Q: The target is a putative NUDIX family hydrolase from Verrucomicrobiota.

Target sequence: MHNIRTVEAAGGLTLDANDKILFIFKDGRWDLPKGLIERSNSASQTALTEVAEETGLESADLRVLTELIPTVHVSKFSKTRTLKQTRWFLLRHNGATSTFTPQREEGIVHCDWIPLWDLERPLANCPARIHYLVNFWLKVRKEISL

Starting minibinder: MSNNPVFFLEVDPNDPDLPKIIKLMAKMVKPHFKKMKKKYKKSLKEIAKDEPIRKTKGGIALLLSEEILEELEKEE

A: Every structure and outcome here is computed, and none has been checked by experiment.

Q: The first mutant combines E10M and H32P. Binder Glu10, in the first strand, pairs its backbone with target Val72 and Val74 and salt-bridges Arg129. Binder His32, in the first helix, touches target Pro70, Gln85 and Arg87. Is predicted affinity better than the starting design's?

A: No, poorer, so the start remains the incumbent, the best design so far. Met10 loses the salt bridge and Val74 pairing, while Pro32 keeps only Pro70. Proline may also strain the helix, but either swap could be responsible.

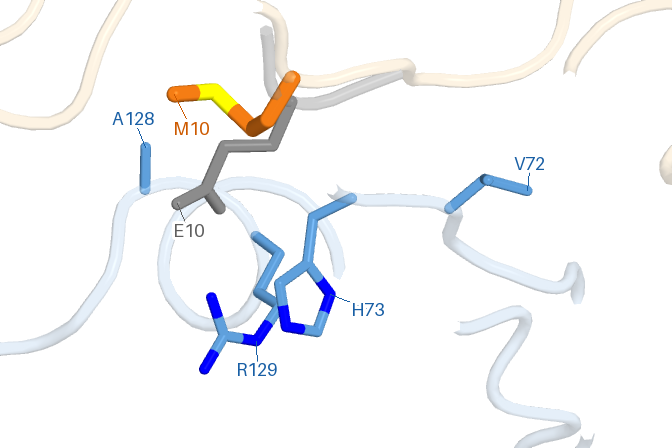
E10M near target Val72, His73, Ala128 and Arg129, with the old side chain gray, the new one orange and target residues blue. Throughout, dashed lines are the polar contacts of just the one model drawn; a bond that most other predictions lack is treated as absent in the text.

Q: Binder Met25, in the first helix, rests against target Val72, His73 and Leu83. Is binding predicted to be better with M25F?

A: Yes, far better, and this becomes the incumbent. Phe25 itself touches only Val72, but binder Val11 and Ile21 now reach target Val74. The rigid ring may settle the surrounding hydrophobic patch.

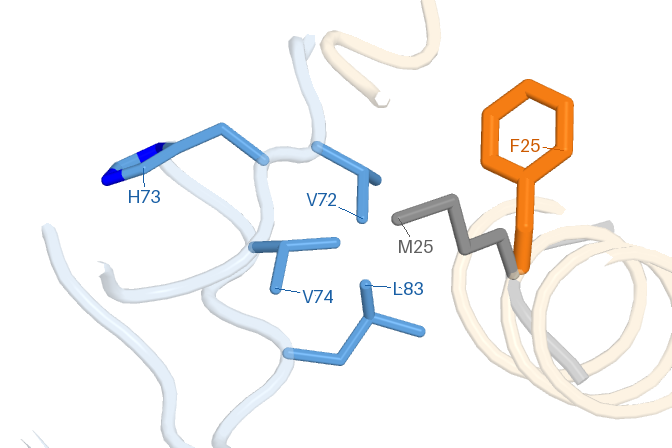
M25F with target Val72, His73, Val74 and Leu83.

Q: In the same helix, binder Lys20 touches target Ile4, and binder Lys35 salt-bridges target Glu67 near the positive Arg87. Would K20E with K35R improve, impair or maintain modelled binding?

A: It likely impairs it. Glu20 has no lasting contact, whereas Arg35 keeps the salt bridge. That casts suspicion on K20E without isolating it.

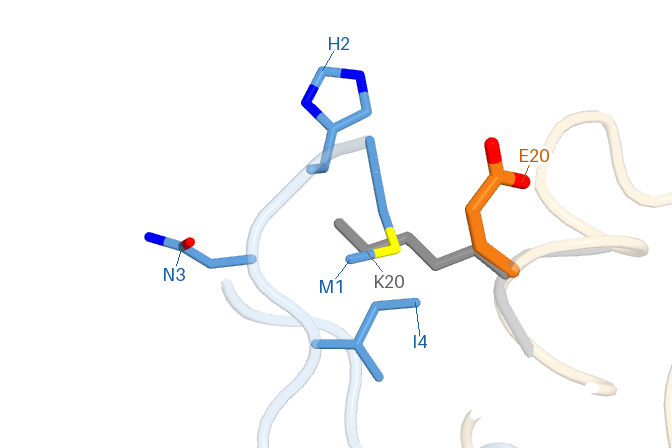
K20E beside target Met1, His2, Asn3 and Ile4.

Q: Next come L9I, D15N, M28K and E51M. The binder's strand residue Leu9 touches target Val72, loop residue Asp15 salt-bridges Arg81, and helical Met28 lies against Thr6, Leu83 and Gln85. Binder Glu51, in the second helix, has no regular partner. Stronger or weaker in the prediction?

A: Much weaker. Ile9 keeps Val72, Asn15 loses the salt bridge, and Lys28 gives up Leu83 while pairing with target Glu8. Met51 gains target Tyr132, Asn135, Phe136 and Lys139. Those additions apparently cannot offset the losses, perhaps including the cost of putting charge in a hydrophobic site.

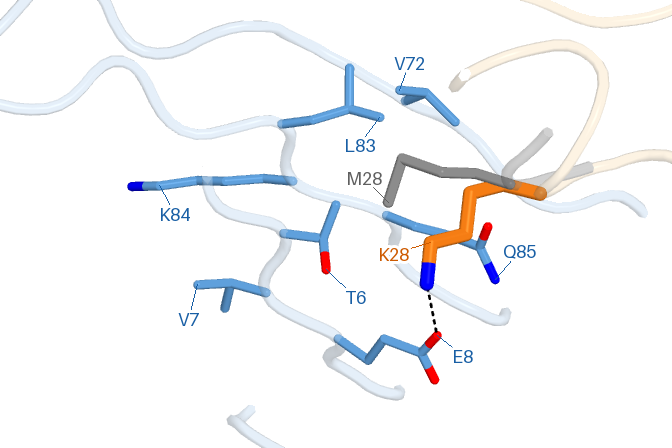
M28K with target Thr6, Glu8, Leu83 and Gln85.

Q: Besides its strand pairing, binder Glu10 salt-bridges target Arg129 and hydrogen-bonds to the backbone of Ala128 and Arg129. Is the E10R mutant expected to hold on more tightly?

A: Seemingly not; its predicted grip loosens sharply. Arg10 preserves the pairing but loses those bonds and puts positive charge beside Arg129. This lone swap suggests that the site favors an acid.

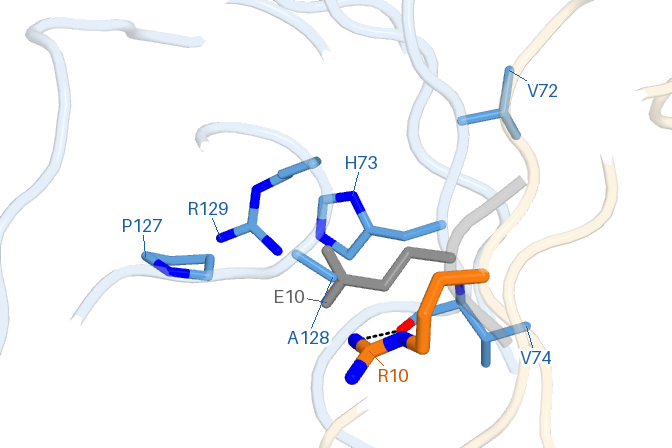
E10R near target Val72, His73, Val74, Ala128 and Arg129.

Q: Binder Leu24, in the first helix, touches target Ile4. Binder His32 sits against target Pro70 and Arg87 and hydrogen-bonds to Gln85. Does L24M with H32N give better predicted affinity than the incumbent's?

A: No, far poorer. Met24 retains Ile4, but Asn32 only grazes Gln85. Asparagine probably cannot fill the ring's space, though the effects of the two swaps are not separated.

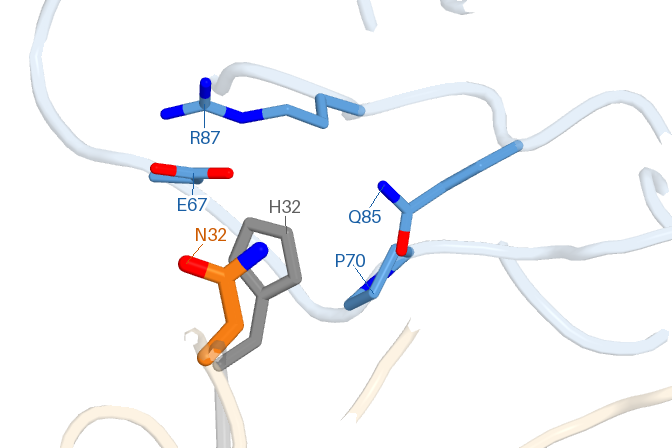
H32N with target Glu67, Pro70, Gln85 and Arg87.

Q: Binder Phe8 pairs its backbone with target Val72 and lays its ring against Ala128, Arg129 and Tyr132. Binder Leu9 also touches Val72. Is modelled binding better with F8E and L9V?

A: No, much worse. Glu8 hardly reaches the target, Val9 moves to target Val74, and binder Glu10 loses its pairing there. Replacing an aromatic anchor with a charge plausibly unseats the strand, although L9V may contribute.

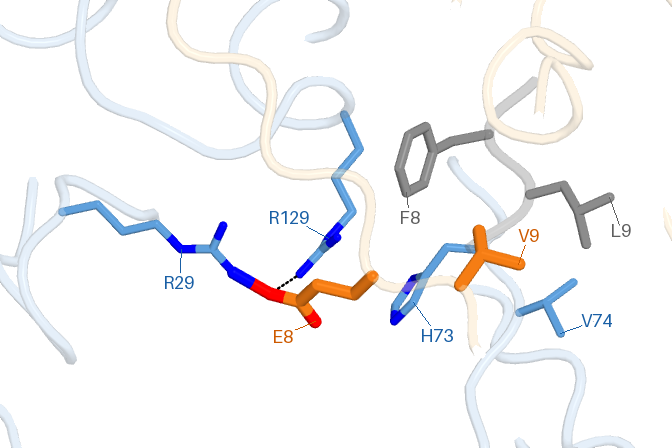
F8E and L9V, with the old binder overlaid on the new pose, near target Arg29, His73, Val74 and Arg129.

Q: Binder Lys20 touches target Ile4, and binder Met36, further along the helix, touches target Glu67, Leu68 and Ile69. What is the forecast for K20E with M36F: improved, impaired or maintained binding?

A: Likely impaired. Glu20 keeps Ile4 this time, and Phe36 adds target Pro70, while binder Met28 loses its backbone bond to target Gln85. The contacts offer no clear explanation, but both K20E mutants fall behind.

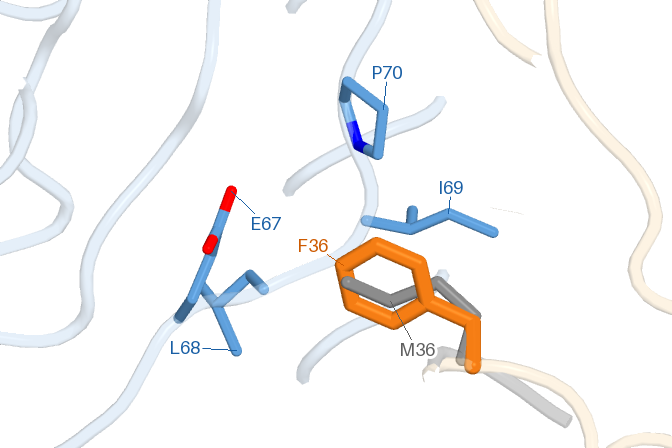
M36F against target Glu67, Leu68, Ile69 and Pro70.

Q: Now take K35R, M36I, T56I and E75A. Binder Lys35 salt-bridges target Glu67, and binder Met36 touches Glu67 through Ile69. The binder's loop residues Thr56 and Glu75 make no consistent contact. Is predicted binding stronger or weaker?

A: Stronger, and all four swaps enter the incumbent. Arg35 keeps the salt bridge and adds hydrogen bonds to the backbone of target Glu67 and Leu68. Ile36 touches only Ile69, while Ile56 and Ala75 have no steady partners. Arginine's extra hydrogen-bond donors may help, but K35R also appeared in a losing mutant, so the credit is uncertain.

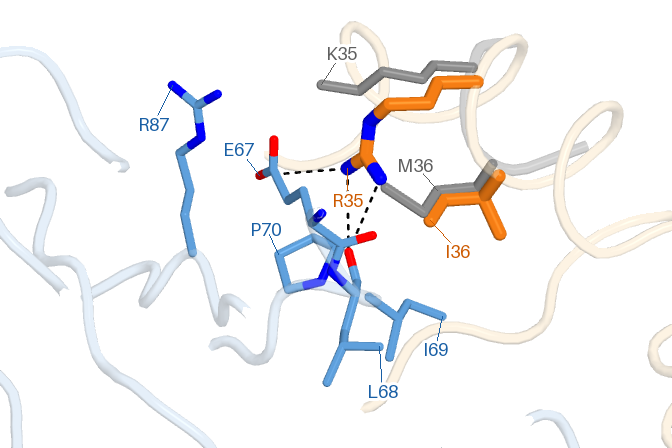
K35R and M36I with target Glu67, Leu68, Ile69, Pro70 and Arg87.

Q: Neither binder Pro52, in the second helix, nor Leu62, in the second strand, regularly touches the target. Does the mutant with P52N and L62F hold on more tightly in the model?

A: Seemingly yes, so both carry forward. Asn52 just brushes target Asn135, and Phe62 stays off the interface. Elsewhere, binder Ile47 gains target Phe136 and binder Asp50 gains Lys139, so the benefit may come indirectly from how the binder sits.

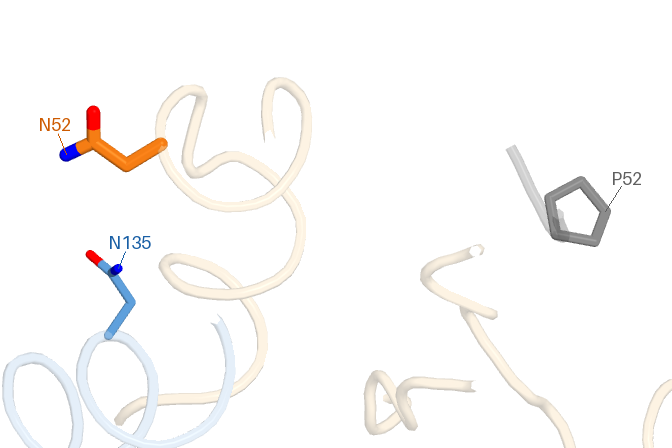
P52N near target Asn135, with the old binder overlaid on the new pose.

Q: Consider F8R, K20R, V29E and Y40F. Binder Phe8 lies against target Ala128, Arg129 and Tyr132, Lys20 meets His2 and Ile4, and Val29 skims Val72 and Gln85. Binder Tyr40, in the first helix, nestles among target Leu68, Phe136, Val140 and Ile144 and hydrogen-bonds to Glu67's backbone. Does predicted affinity beat the incumbent's?

A: No, it is far poorer. Arg8 loses Ala128 and Arg129, and Phe40 keeps the packing but loses the hydrogen bond. Arg20 retains His2, and Glu29 bonds to Gln85. The lost ring at position 8 and hydroxyl at 40 are both plausible causes.

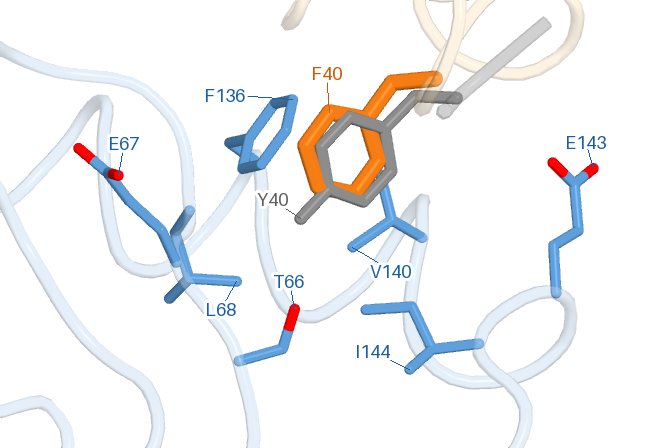
Y40F with target Glu67, Leu68, Phe136, Val140 and Ile144.

Q: Binder Met28 contacts target Thr6, Leu83 and Gln85, and binder Tyr40 fills the hydrophobic site beside target Phe136. Is binding predicted to be better with M28K and Y40S?

A: No, far worse. Lys28 keeps only Thr6, Ser40 has no stable contact, and the binder shifts position. Removing hydrophobic packing at two places along the helix probably undermines its seating.

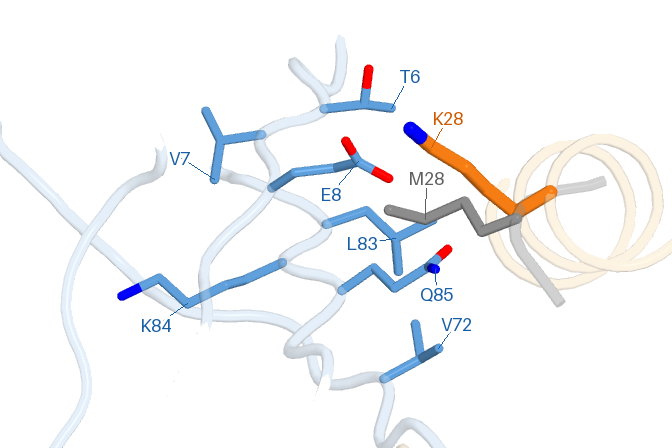
M28K among target Thr6, Val72, Leu83 and Gln85.

Q: Binder Lys39, in the first helix, hydrogen-bonds to target Thr66, and Tyr40 occupies its site by Phe136. Binder Asn52 and loop residue Lys57 graze target Asn135 and Ala128, respectively. Should K39T, Y40H, N52Y and K57Y improve, impair or maintain computed binding?

A: They likely impair it severely. None of the new residues holds a contact, and the binder adopts an altered pose. The smaller, more polar histidine may suit Tyr40's site poorly, but four simultaneous swaps leave the cause open.

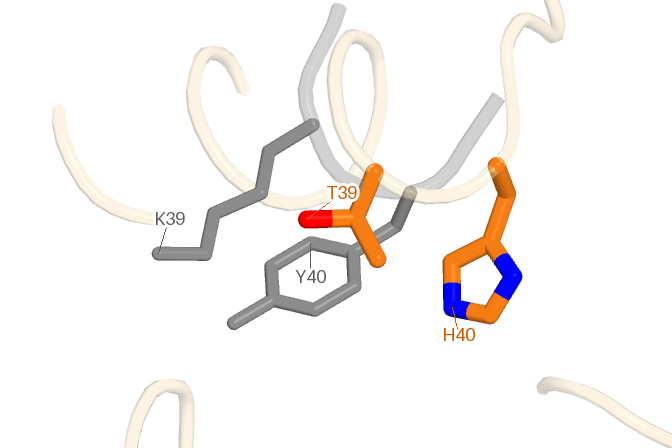
Y40H and K39T, with the old binder overlaid on the new pose and no target residue near enough to draw.

Q: Binder Glu10 salt-bridges target Arg129, and binder Lys39 bonds to target Thr66. Does E10R with K39A make predicted binding stronger or weaker?

A: Weaker. Arg10 keeps the strand pairing but loses Ala128 and Arg129, while Ala39 only brushes target Glu143. This fits the earlier evidence for an acid at position 10 and says little about K39A alone.

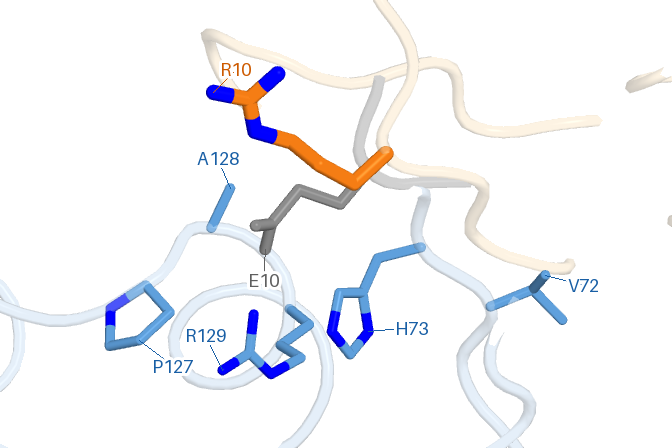
E10R with target Val72, His73, Pro127, Ala128 and Arg129.

Q: Take F7H, D15E, K39I and Y40F. The binder's strand residue Phe7 rests on target Ile69 and Pro70, Asp15 salt-bridges Arg81, Lys39 bonds to Thr66, and Tyr40 bonds to Glu67's backbone. Is a tighter hold expected?

A: Seemingly not; the modelled grip is much looser. His7 and Glu15 keep their predecessors' partners, and Phe40 keeps its packing, but the hydrogen bonds from positions 39 and 40 disappear. Their loss may matter, as may the more polar ring at position 7.

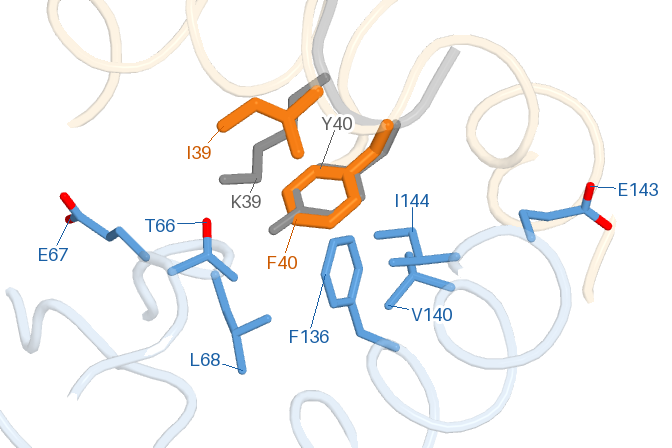
Y40F and K39I near target Thr66, Glu67, Leu68, Phe136 and Val140.

Q: Binder Phe25 touches target Val72, and in the incumbent, binder Ile56 lies against target Ala128, His131 and Tyr132. Does F25W with I56S give better predicted affinity?

A: No, about equal, so the incumbent stays. Trp25 keeps Val72. Ser56 loses its contacts, while binder Asn52 gains target His131 and Asn135. Both swaps may be tolerated, or their effects may cancel.

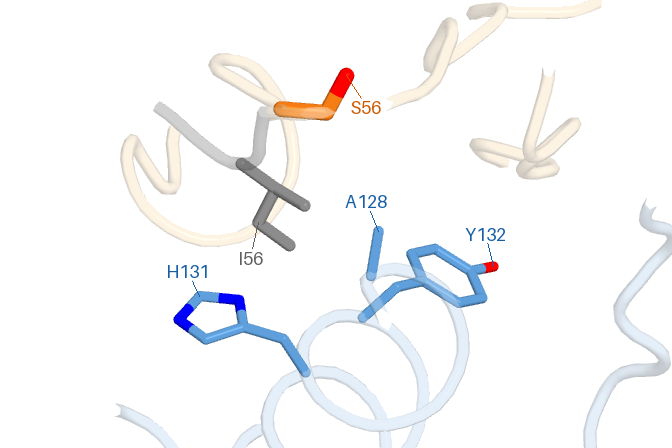
I56S near target Ala128, His131 and Tyr132.

Q: Binder Ile21, in the first helix, sits among target Ile4, Val74 and Leu83, while binder Lys57 skims target Ala128. Is binding predicted to be better with I21F and K57W?

A: No, far worse. The prediction finds no reliable placement for the binder, so no new contacts can be described. Phenylalanine might crowd Ile21's site, but that is speculation, and K57W could equally be responsible.

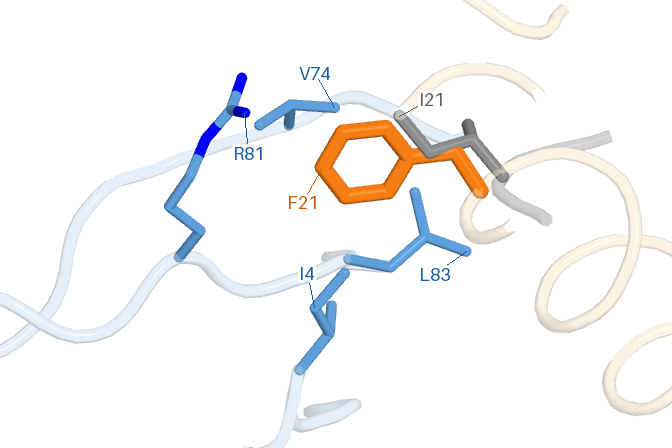
I21F with target Ile4, Val74, Arg81 and Leu83.

Q: Which design comes out best overall?

A: The one carrying M25F, K35R, M36I, P52N, T56I, L62F and E75A. It is predicted to bind far better than the start, with a confidently modelled interface.

Final sequence: MSNNPVFFLEVDPNDPDLPKIIKLFAKMVKPHFKRIKKKYKKSLKEIAKDENIRKIKGGIAFLLSEEILEELEKAE

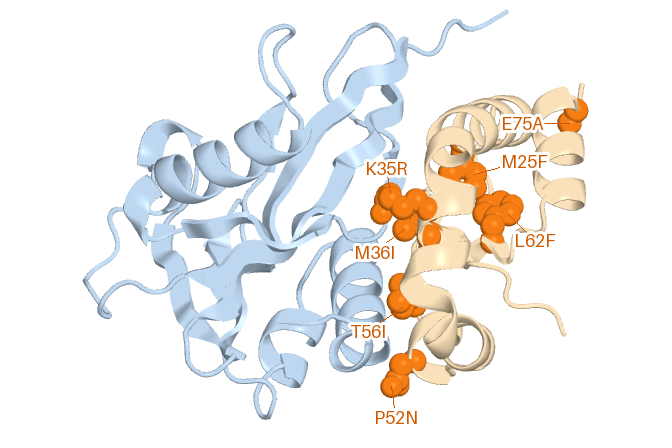
The final complex, with the target pale blue, the binder pale orange and side chains that differ from the start as orange spheres.

Q: What does this target want from a binder?

A: The predictions favor a binder strand paired with target Val72 and Val74, carrying an aromatic residue at position 8 against target Tyr132 and glutamate at 10 facing Arg129. Along the binder's helix, they favor hydrophobic Ile21, Phe25 and Met28 over the patch around target Val72 and Leu83, followed by His32 beside target Pro70 and Gln85. Binder Tyr40 supplies both a ring for the site at target Phe136 and a hydroxyl for Glu67's backbone. Around the edges, the best design sets binder Asp15 against target Arg81, Arg35 against Glu67 and Lys39 against Thr66.

Only the benefit of M25F and the cost of E10R are isolated by single swaps. Combined mutants also argue against charge at binder positions 8 and 28, glutamate at 20, and replacing His32 or Tyr40. The predictions favor preserving these anchors over adding contacts at their expense.